Designing a nanobody against a Sphingomonas VapC toxin

How can a binder cover nonpolar side chains on a mostly helical surface while accommodating the charged and polar groups among them? That is the problem posed by this site on a VapC family toxin, from a type II toxin-antitoxin system of an unclassified Sphingomonas. Every structure and outcome here comes from comparing computer predictions, and nothing is measured.

Target sequence: MIVVDASLAVKWFLTEPDSNLALDLLERAEPDLCGPHFLGQEVCRALVAAANARRVEAVTARSAIRVWLARIESGQMPLHPVDWRMVQRATNIAIDLGHPLADCIYLALAIELDCELATCDAKFQAKASAVYPRVRLLSDFN

Starting nanobody: QVQLQESGGGLVQAGGSLRLSCAASGNTRSRILMGWYRQAPGKEREFVAAIQLKGPTEYADSVKGRFTISRDNAKNTVYLQMNSLKPEDTAVYYCASRFFHYWGQGTQVTVSS

Predicted starting complex, target first:
């Protein structure tokens, strides 16, 4: 099981650096990829932002969102609840690392599930590995 | 790169059926997310159906229950089975990879009343 963050998951739908690596991970490990419920909204937010910024056509963003939500509803992208105990852990980590809370919610879930966290954020990976060694960069899965 | 070739369009009477094919060659990663789009004269392109390598299919509301998207990975081909065709389904149908990163040339579907 691997927790993925929004920066990684967005690469499935938008052409960005390392999108091919993100698609390779999806193909190899799809049943084992998961995230917090928050991931669902974060991917949608990124796709809407891309459309509003004219980086993609509106029809493209709507199609990507449709596919994303179908993946969640079908169980092909398992999303886990984050209870208030995990939120408290995430806030403590975020303060200790001097890092935004949103990323630390993904980390708190990975710790709770005792699994890897895959991220595209090298700064976060470096900071977070001091607290939890199973944080890996997308580039390191090959 | 990826090349996409549509086929199977034509003229059909209302209530009839057609099966469109999209043969893909080149980079296999581009086939993970495939779709069909259509554009009628004077209208914007619209989404028709999408298929993932491992995941659910999706359909526009206007075609649900009438159209079925499928794939044959051995032939690197994606299909659109179109049943109960209506005159409003008349359009050029495009196969697309990764939501318009790669496009086919399109195939005309004309549904007469």
């Amino acid at each position: 099981m691997i927790v993925v963050d929004a920066s990684l998951a967005v690469k499935w739908f938008l052409t960005e650096p390392d999108s091919n690596l993100a698609l390779d991970l999806l193909e190899r490990a799809e049943p084992d990829l998961c995230g917090p419920h928050f991931l669902g909204q974060e991917v949608c937010r990124a796709l809407v932002a891309a459309a509003n910024a004219r980086r993609v056509e509106a029809v493209t963003a709507r199609s990507a969102i449709r596919v994303w939500l179908a993946r969640i509803e079908s169980g092909q992208m398992p999303l886990h609840p984050v209870d208030w105990r995990m939120v408290q852990r995430a806030t403590n980590i975020a303060i200790d690392l001097g890092h935004p809370l949103a990323d630390c919610i993904y980390l708190a879930l990975a710790i709770e599930l005792d699994c890897e966290l895959a991220t595209c954020d090298a700064k976060f990976q470096a900071k977070a590995s001091a607290v939890y060694p199973r944080v890996r960069l997308l580039s390191d899965f090959n | 790169q990826v090349q996409l070739q549509e086929s199977g369009g034509g003229l059909v009477q209302a209530g009839g059926s057609l099966r469109l094919s999209c043969a893909a060659s080149g980079n296999t990663r581009s086939r993970i997310l495939m779709g069909w789009y259509r554009q009628a004269p004077g209208k914007e392109r619209e989404f028709v159906a999408a298929i993932q390598l491992k995941g659910p299919t999706e359909y526009a509301d206007s075609v649900k229950g009438r159209f079925t998207i499928s794939r044959d990975n051995a032939k690197n081909t994606v299909y659109l089975q179109m049943n109960s065709l209506k005159p409003e389904d008349t359009a050029v149908y495009y196969c697309a990879s990764r939501f318009f990163h790669y496009w086919g040339q399109g195939t005309q579907v004309t549904v007469s009343s």

Numbering runs sequentially along each chain, without an antibody scheme. Each variant alters the nanobody baseline, meaning the best design so far, initially the starting sequence.

1. Problem: Binder Gln52, in CDR2, rests against target Val67 and hydrogen-bonds to Arg71. Determine whether Gln52Asn retains, exceeds or falls short of the baseline's predicted binding. Solution: It falls short. No reliable complex emerges, so new contacts are unknown. Asparagine keeps the amide but is one carbon shorter, suggesting that reach matters.

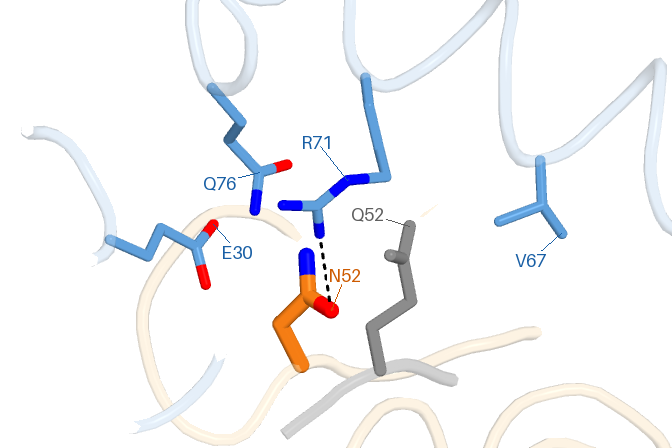
Gln52Asn, with the old side chain gray, the new one orange, and target Glu30, Val67, Arg71 and Gln76 blue. Throughout, dashed lines are the polar contacts of just the one model drawn; some don't hold up in repeat predictions, and the text doesn't count them.

2. Problem: Binder Ile32, in CDR1, touches target Leu23 and Glu27. Imagine a variant differing only by Ile32Pro. How would its affinity compare? Solution: Predicted affinity is comparable, and the baseline stands. Proline keeps target Glu27 and trades Leu23 for Leu26, while binder Arg98 gains a salt bridge to target Asp24. Gains and losses across the interface may cancel.

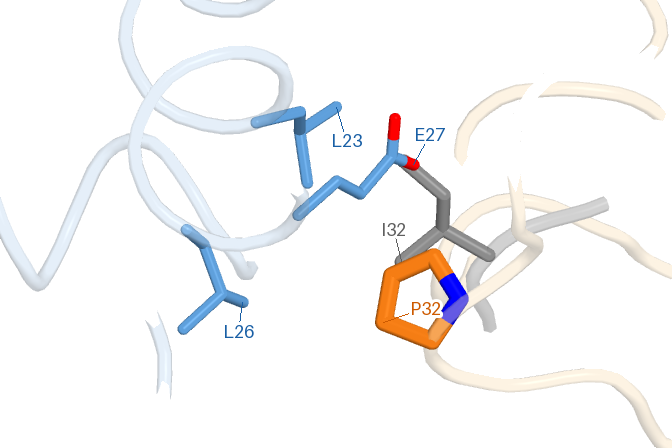
Ile32Pro beside target Leu23, Leu26 and Glu27.

3. Problem: Binder Pro56, in CDR2, lies against target Ala70, Arg71 and Ser74. Does Pro56Ser make the nanobody a weaker binder? Solution: Yes, it is predicted to be weaker, and its placement is uncertain. A small, polar serine may offer too little nonpolar surface for this patch.

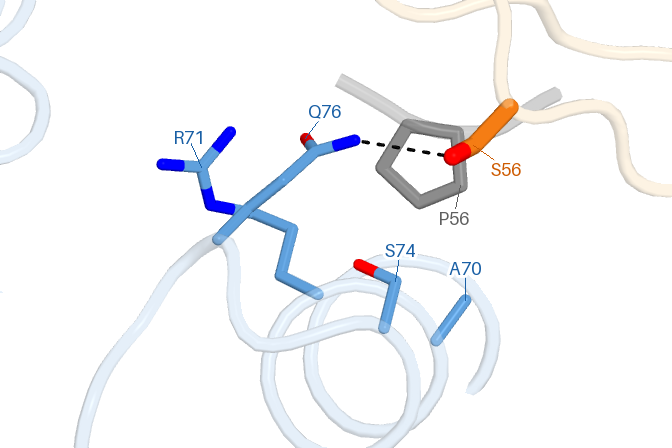
Pro56Ser with target Ala70, Arg71, Ser74 and Gln76.

4. Problem: Binder Tyr59, in CDR2, only grazes target Arg66. Is predicted binding worse or better with Tyr59Pro? Solution: Neither, so tyrosine stays. Proline makes the same glancing contact, and added packing elsewhere brings no clear benefit. This side chain probably contributes little to the interface.

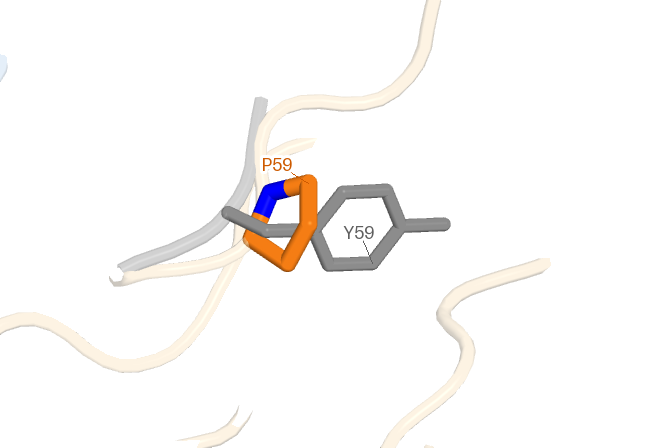
Tyr59Pro, with no target residue near enough to draw.

5. Problem: Binder Gln52 contacts target Val67 and hydrogen-bonds to Arg71. Does Gln52Ser improve binding? Solution: No, predicted binding worsens, with no dependable arrangement to inspect. Serine can form hydrogen bonds but, like asparagine, may be too short to reach the target arginine.

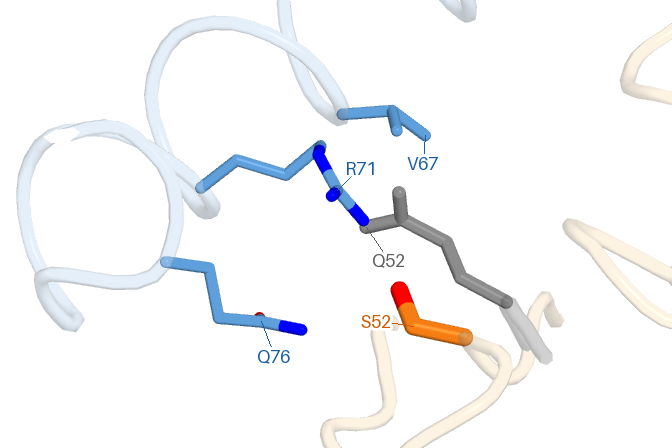
Gln52Ser near target Val67, Arg71 and Gln76.

6. Problem: The ring of binder Pro56 meets target Ala70, Arg71 and Ser74. Determine whether Pro56Met retains, exceeds or falls short of the baseline's predicted binding. Solution: It retains it, and proline stays. Methionine touches target Ala70 and Gln76. Set beside the serine result, this suggests that nonpolar bulk matters more here than the ring itself.

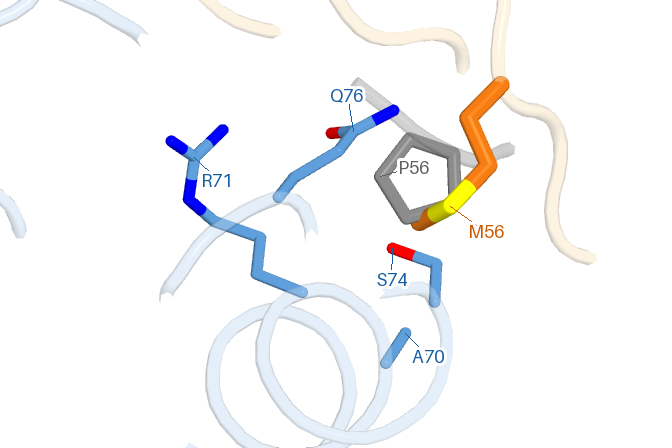
Pro56Met among target Ala70, Arg71, Ser74 and Gln76.

7. Problem: Binder Arg98, in CDR3, leans on target Leu23. Imagine a variant carrying only Arg98His. How would its affinity compare? Solution: Modelled affinity is roughly unchanged, and arginine stays. Histidine also meets target Leu23, so this contact apparently needs neither arginine's length nor its full positive charge.

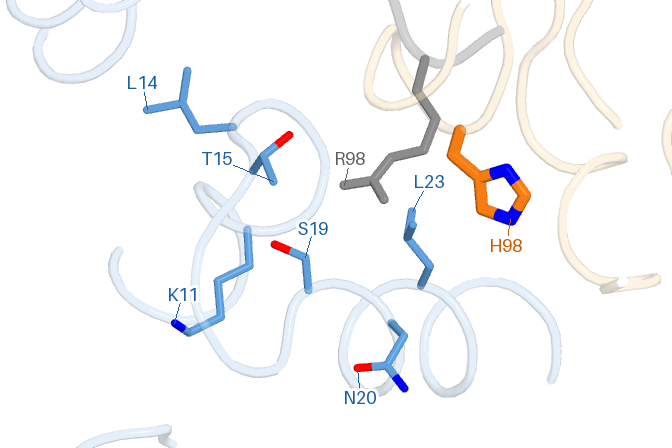
Arg98His with nearby target residues, including Thr15, Asn20 and Leu23.

8. Problem: Binder Glu58, in CDR2, sits against target Arg66 and Ala70. Does Glu58Trp weaken binding? Solution: Yes, the prediction is weaker binding, without a trustworthy pose. Losing a negative charge beside the target arginine could be responsible, as could crowding by the large indole ring.

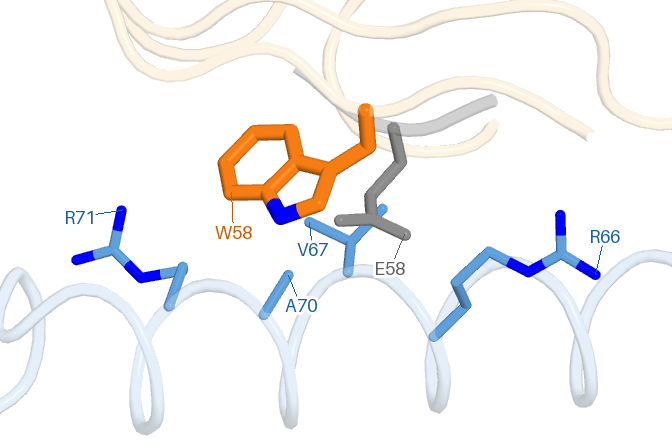
Glu58Trp beside target Arg66, Val67, Ala70 and Arg71.

9. Problem: Binder Gln52 spans target Val67 and Arg71. Is predicted binding worse or better with Gln52Ala? Solution: Worse, and the nanobody cannot be placed with confidence. A methyl group offers neither reach nor hydrogen bonding, consistent with a need for glutamine's long polar side chain.

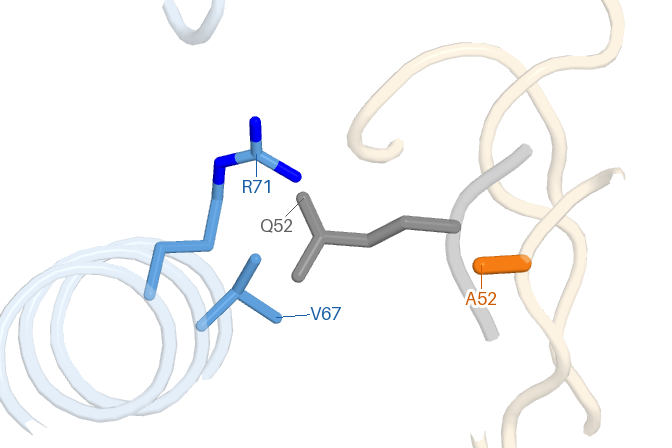
Gln52Ala facing target Val67 and Arg71.

10. Problem: Binder Glu58 contacts target Arg66 and Ala70. Does Glu58Asn improve binding? Solution: No, computed binding is worse, and the contacts are unresolved. Since small and large neutral replacements both do poorly, losing glutamate's charge or fit seems a likelier explanation than crowding alone.

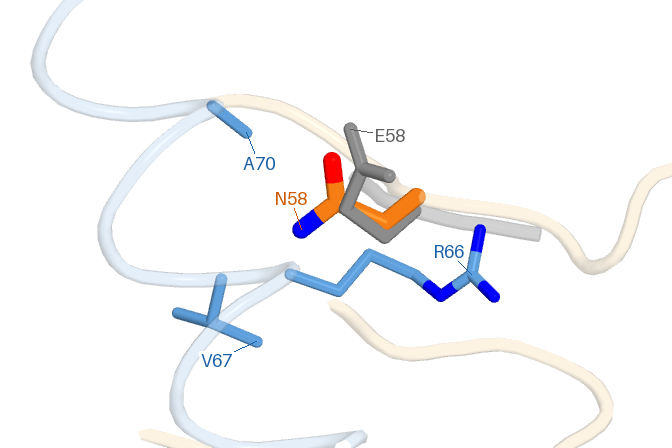
Glu58Asn near target Arg66, Val67 and Ala70.

11. Problem: Binder Phe99, in CDR3, nestles among target Phe13, Ser63, Ala64 and Val67. Determine whether Phe99Ala retains, exceeds or falls short of the baseline's predicted binding. Solution: It falls short, yielding no convincing complex. Removing the ring probably leaves a largely hydrophobic hollow unfilled.

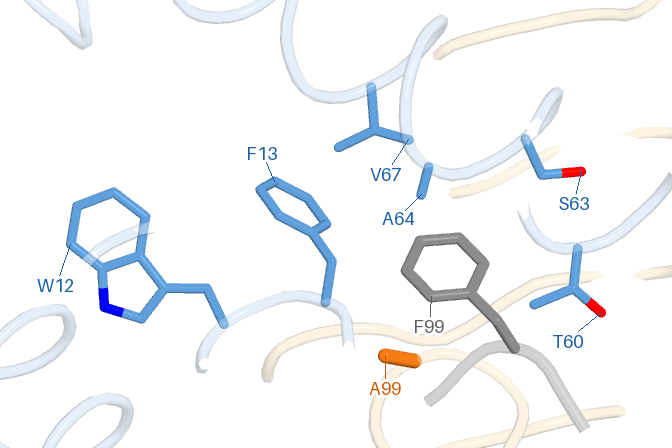
Phe99Ala laid onto the earlier design's pose, with target residues including Phe13, Ser63, Ala64 and Val67.

12. Problem: Binder Ala50, in CDR2, just brushes target Val67. Imagine a variant differing only by Ala50Gly. How would its affinity compare? Solution: Expected affinity is comparable, leaving the baseline in place. Glycine has no consistent target contact, and the nanobody shifts, gaining some contacts and losing others. The alanine methyl appears to contribute little.

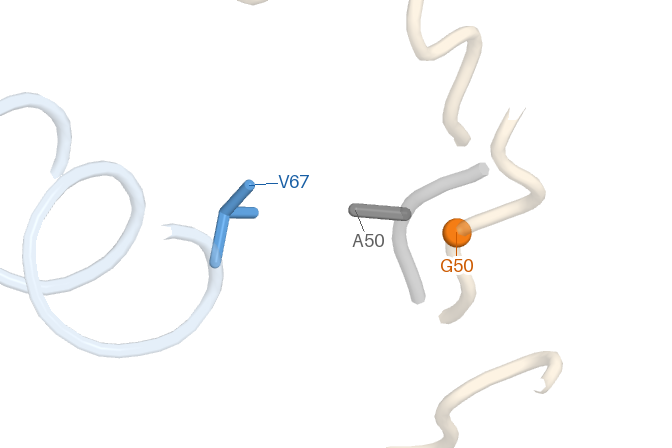
Ala50Gly opposite target Val67.

13. Problem: The methyl of binder Ala50 scarcely reaches target Val67. Does Ala50Val make a weaker binder? Solution: No, it is predicted to make a stronger one, and this variant becomes the baseline. Valine settles against target Val67, while binder Phe99 gains target Leu23 and loses Ser63 and Ala64. The branched side chain plausibly closes a gap between nonpolar surfaces.

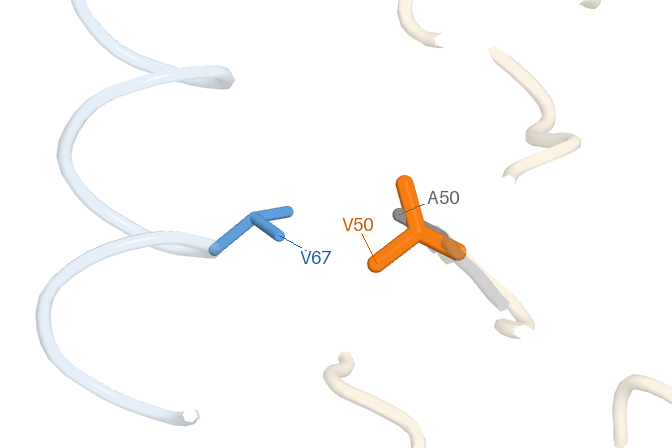
Ala50Val opposite target Val67.

14. Problem: Binder Leu33, in CDR1, also touches target Val67. Is predicted binding worse or better with Leu33Phe? Solution: Far better, so the replacement joins Ala50Val in the baseline. Phenylalanine keeps the Val67 contact, binder Arg29 gains packing against target Asn20 and Leu23, and binder Phe47 meets target Ser63. The broader ring may fill the hydrophobic space more completely, though its own contacts do not explain so large a gain.

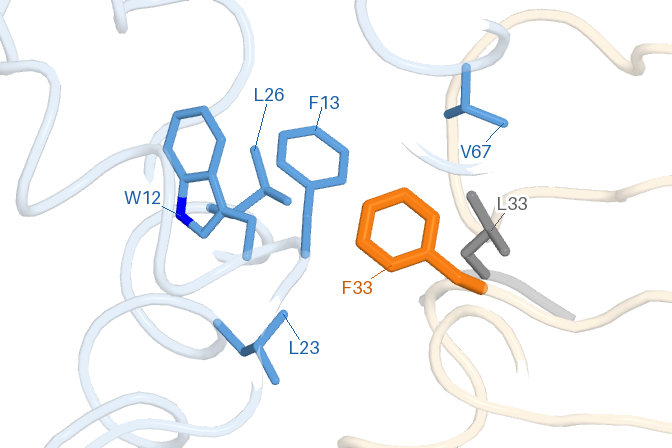
Leu33Phe among target Trp12, Phe13, Leu23, Leu26 and Val67.

15. Problem: In this baseline, binder Lys54 of CDR2 only skims target Glu30, Arg71 and Gln76. Does Lys54Ser improve predicted binding? Solution: Yes, and it is carried forward. Serine and binder Gln52 both gain hydrogen bonds to target Gln76, and binder Phe33 reaches target Phe13, although some packing is lost elsewhere. A short hydroxyl side chain may suit this polar edge better than a flexible positive one near an arginine.

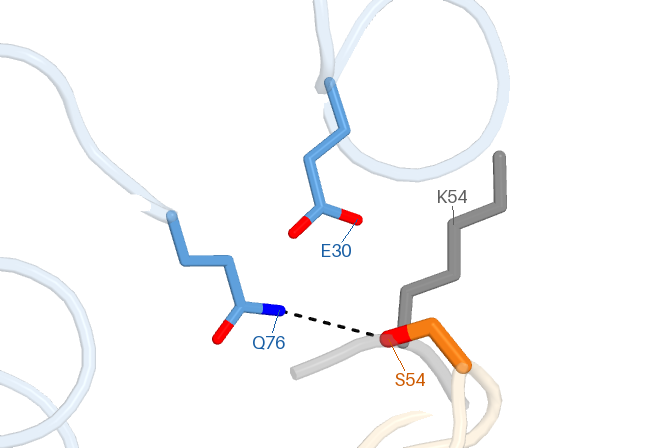
Lys54Ser beside target Glu30 and Gln76.

16. Problem: Binder Phe100, in CDR3, now lightly contacts target Glu57 and Thr60. Determine whether Phe100Leu retains, exceeds or falls short of the baseline's predicted binding. Solution: It retains it, and phenylalanine stays. Leucine grazes those same target residues and Val59, suggesting a peripheral position where aromatic character adds little.

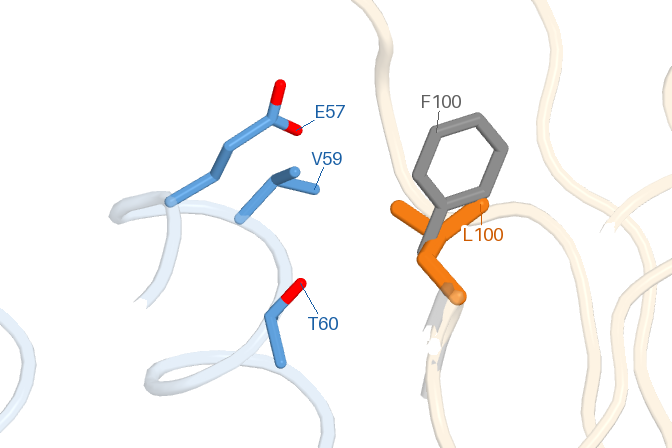
Phe100Leu near target Glu57, Val59 and Thr60.

17. Problem: Binder Phe99 currently contacts target Phe13, Ser63, Ala64 and Val67, and its backbone hydrogen-bonds to Thr60. Imagine the baseline with only Phe99Leu added. How would its affinity compare? Solution: Predicted affinity is far lower. Leucine keeps target Phe13, Ala64 and Val67 but loses Ser63 and the Thr60 bond. Hydrogen bonds from binder Tyr37 to target Ser63 and from binder Arg98 to target Thr15 also disappear. Hydrophobicity alone seems insufficient, and the ring's size and flat shape may help seat its neighbours.

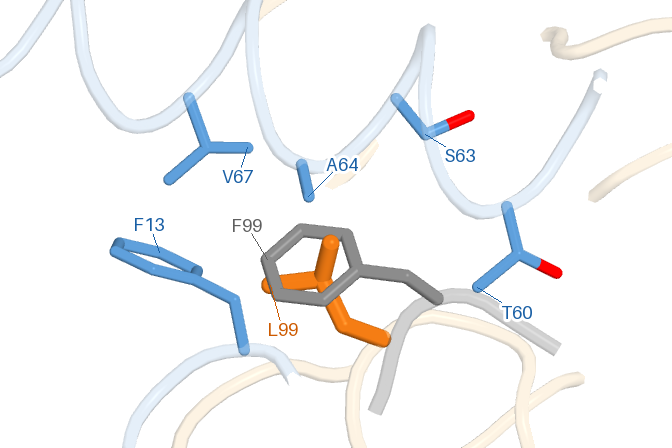
Phe99Leu among target Phe13, Thr60, Ser63, Ala64 and Val67.

18. Problem: Binder Gln52 now lies along target Arg71 and hydrogen-bonds to both it and Gln76. Does Gln52Leu weaken binding? Solution: Yes, modelled binding is weaker, so glutamine stays. Leucine still touches target Arg71 but forms neither bond, and new polar contacts elsewhere do not compensate. Similar bulk apparently cannot stand in for the amide.

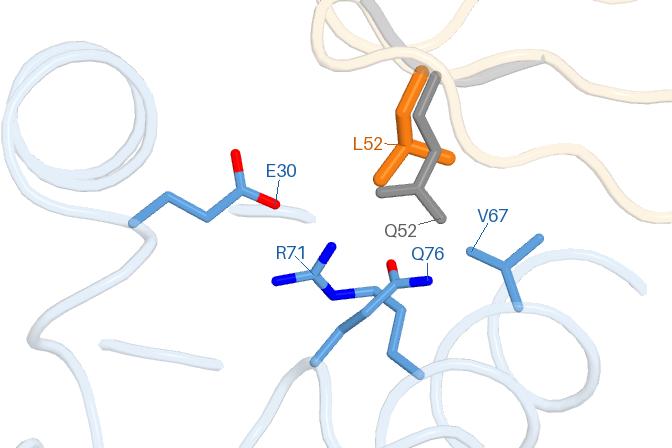
Gln52Leu with target Glu30, Val67, Arg71 and Gln76.

The best design overall is Leu33Phe/Ala50Val/Lys54Ser. It is predicted to bind far better than the starting nanobody, with a confidently modelled interface.

Final sequence: QVQLQESGGGLVQAGGSLRLSCAASGNTRSRIFMGWYRQAPGKEREFVAVIQLSGPTEYADSVKGRFTISRDNAKNTVYLQMNSLKPEDTAVYYCASRFFHYWGQGTQVTVSS

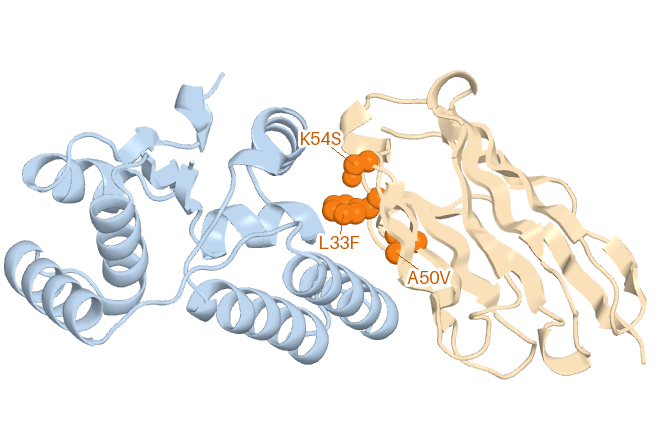
The final complex, with the target pale blue, the binder pale orange and the Leu33Phe/Ala50Val/Lys54Ser side chains as orange spheres.

The predictions favor a well-filled hydrophobic centre around target Phe13 and Val67, supplied by phenylalanines at binder positions 33 and 99 and valine at 50. Beside it, they favor polar groups of suitable length: binder Gln52 reaching target Arg71 and Gln76, binder Ser54 meeting that same glutamine, and binder Glu58 lying next to target Arg66. Binder position 56 appears to need nonpolar bulk, from either proline or methionine. The final model also has salt bridges from binder Arg29 and Arg45 to target Asp24 and Glu57, respectively, though no variant tests them.

Binder positions 32, 59, 98 and 100 each tolerate the one replacement tried, without predicted benefit. The changes to avoid, on these predictions, are exchanging the ring at 99 for a smaller aliphatic group, shortening Gln52 or removing its amide, putting serine at 56, and replacing Glu58 with a neutral residue such as asparagine or tryptophan.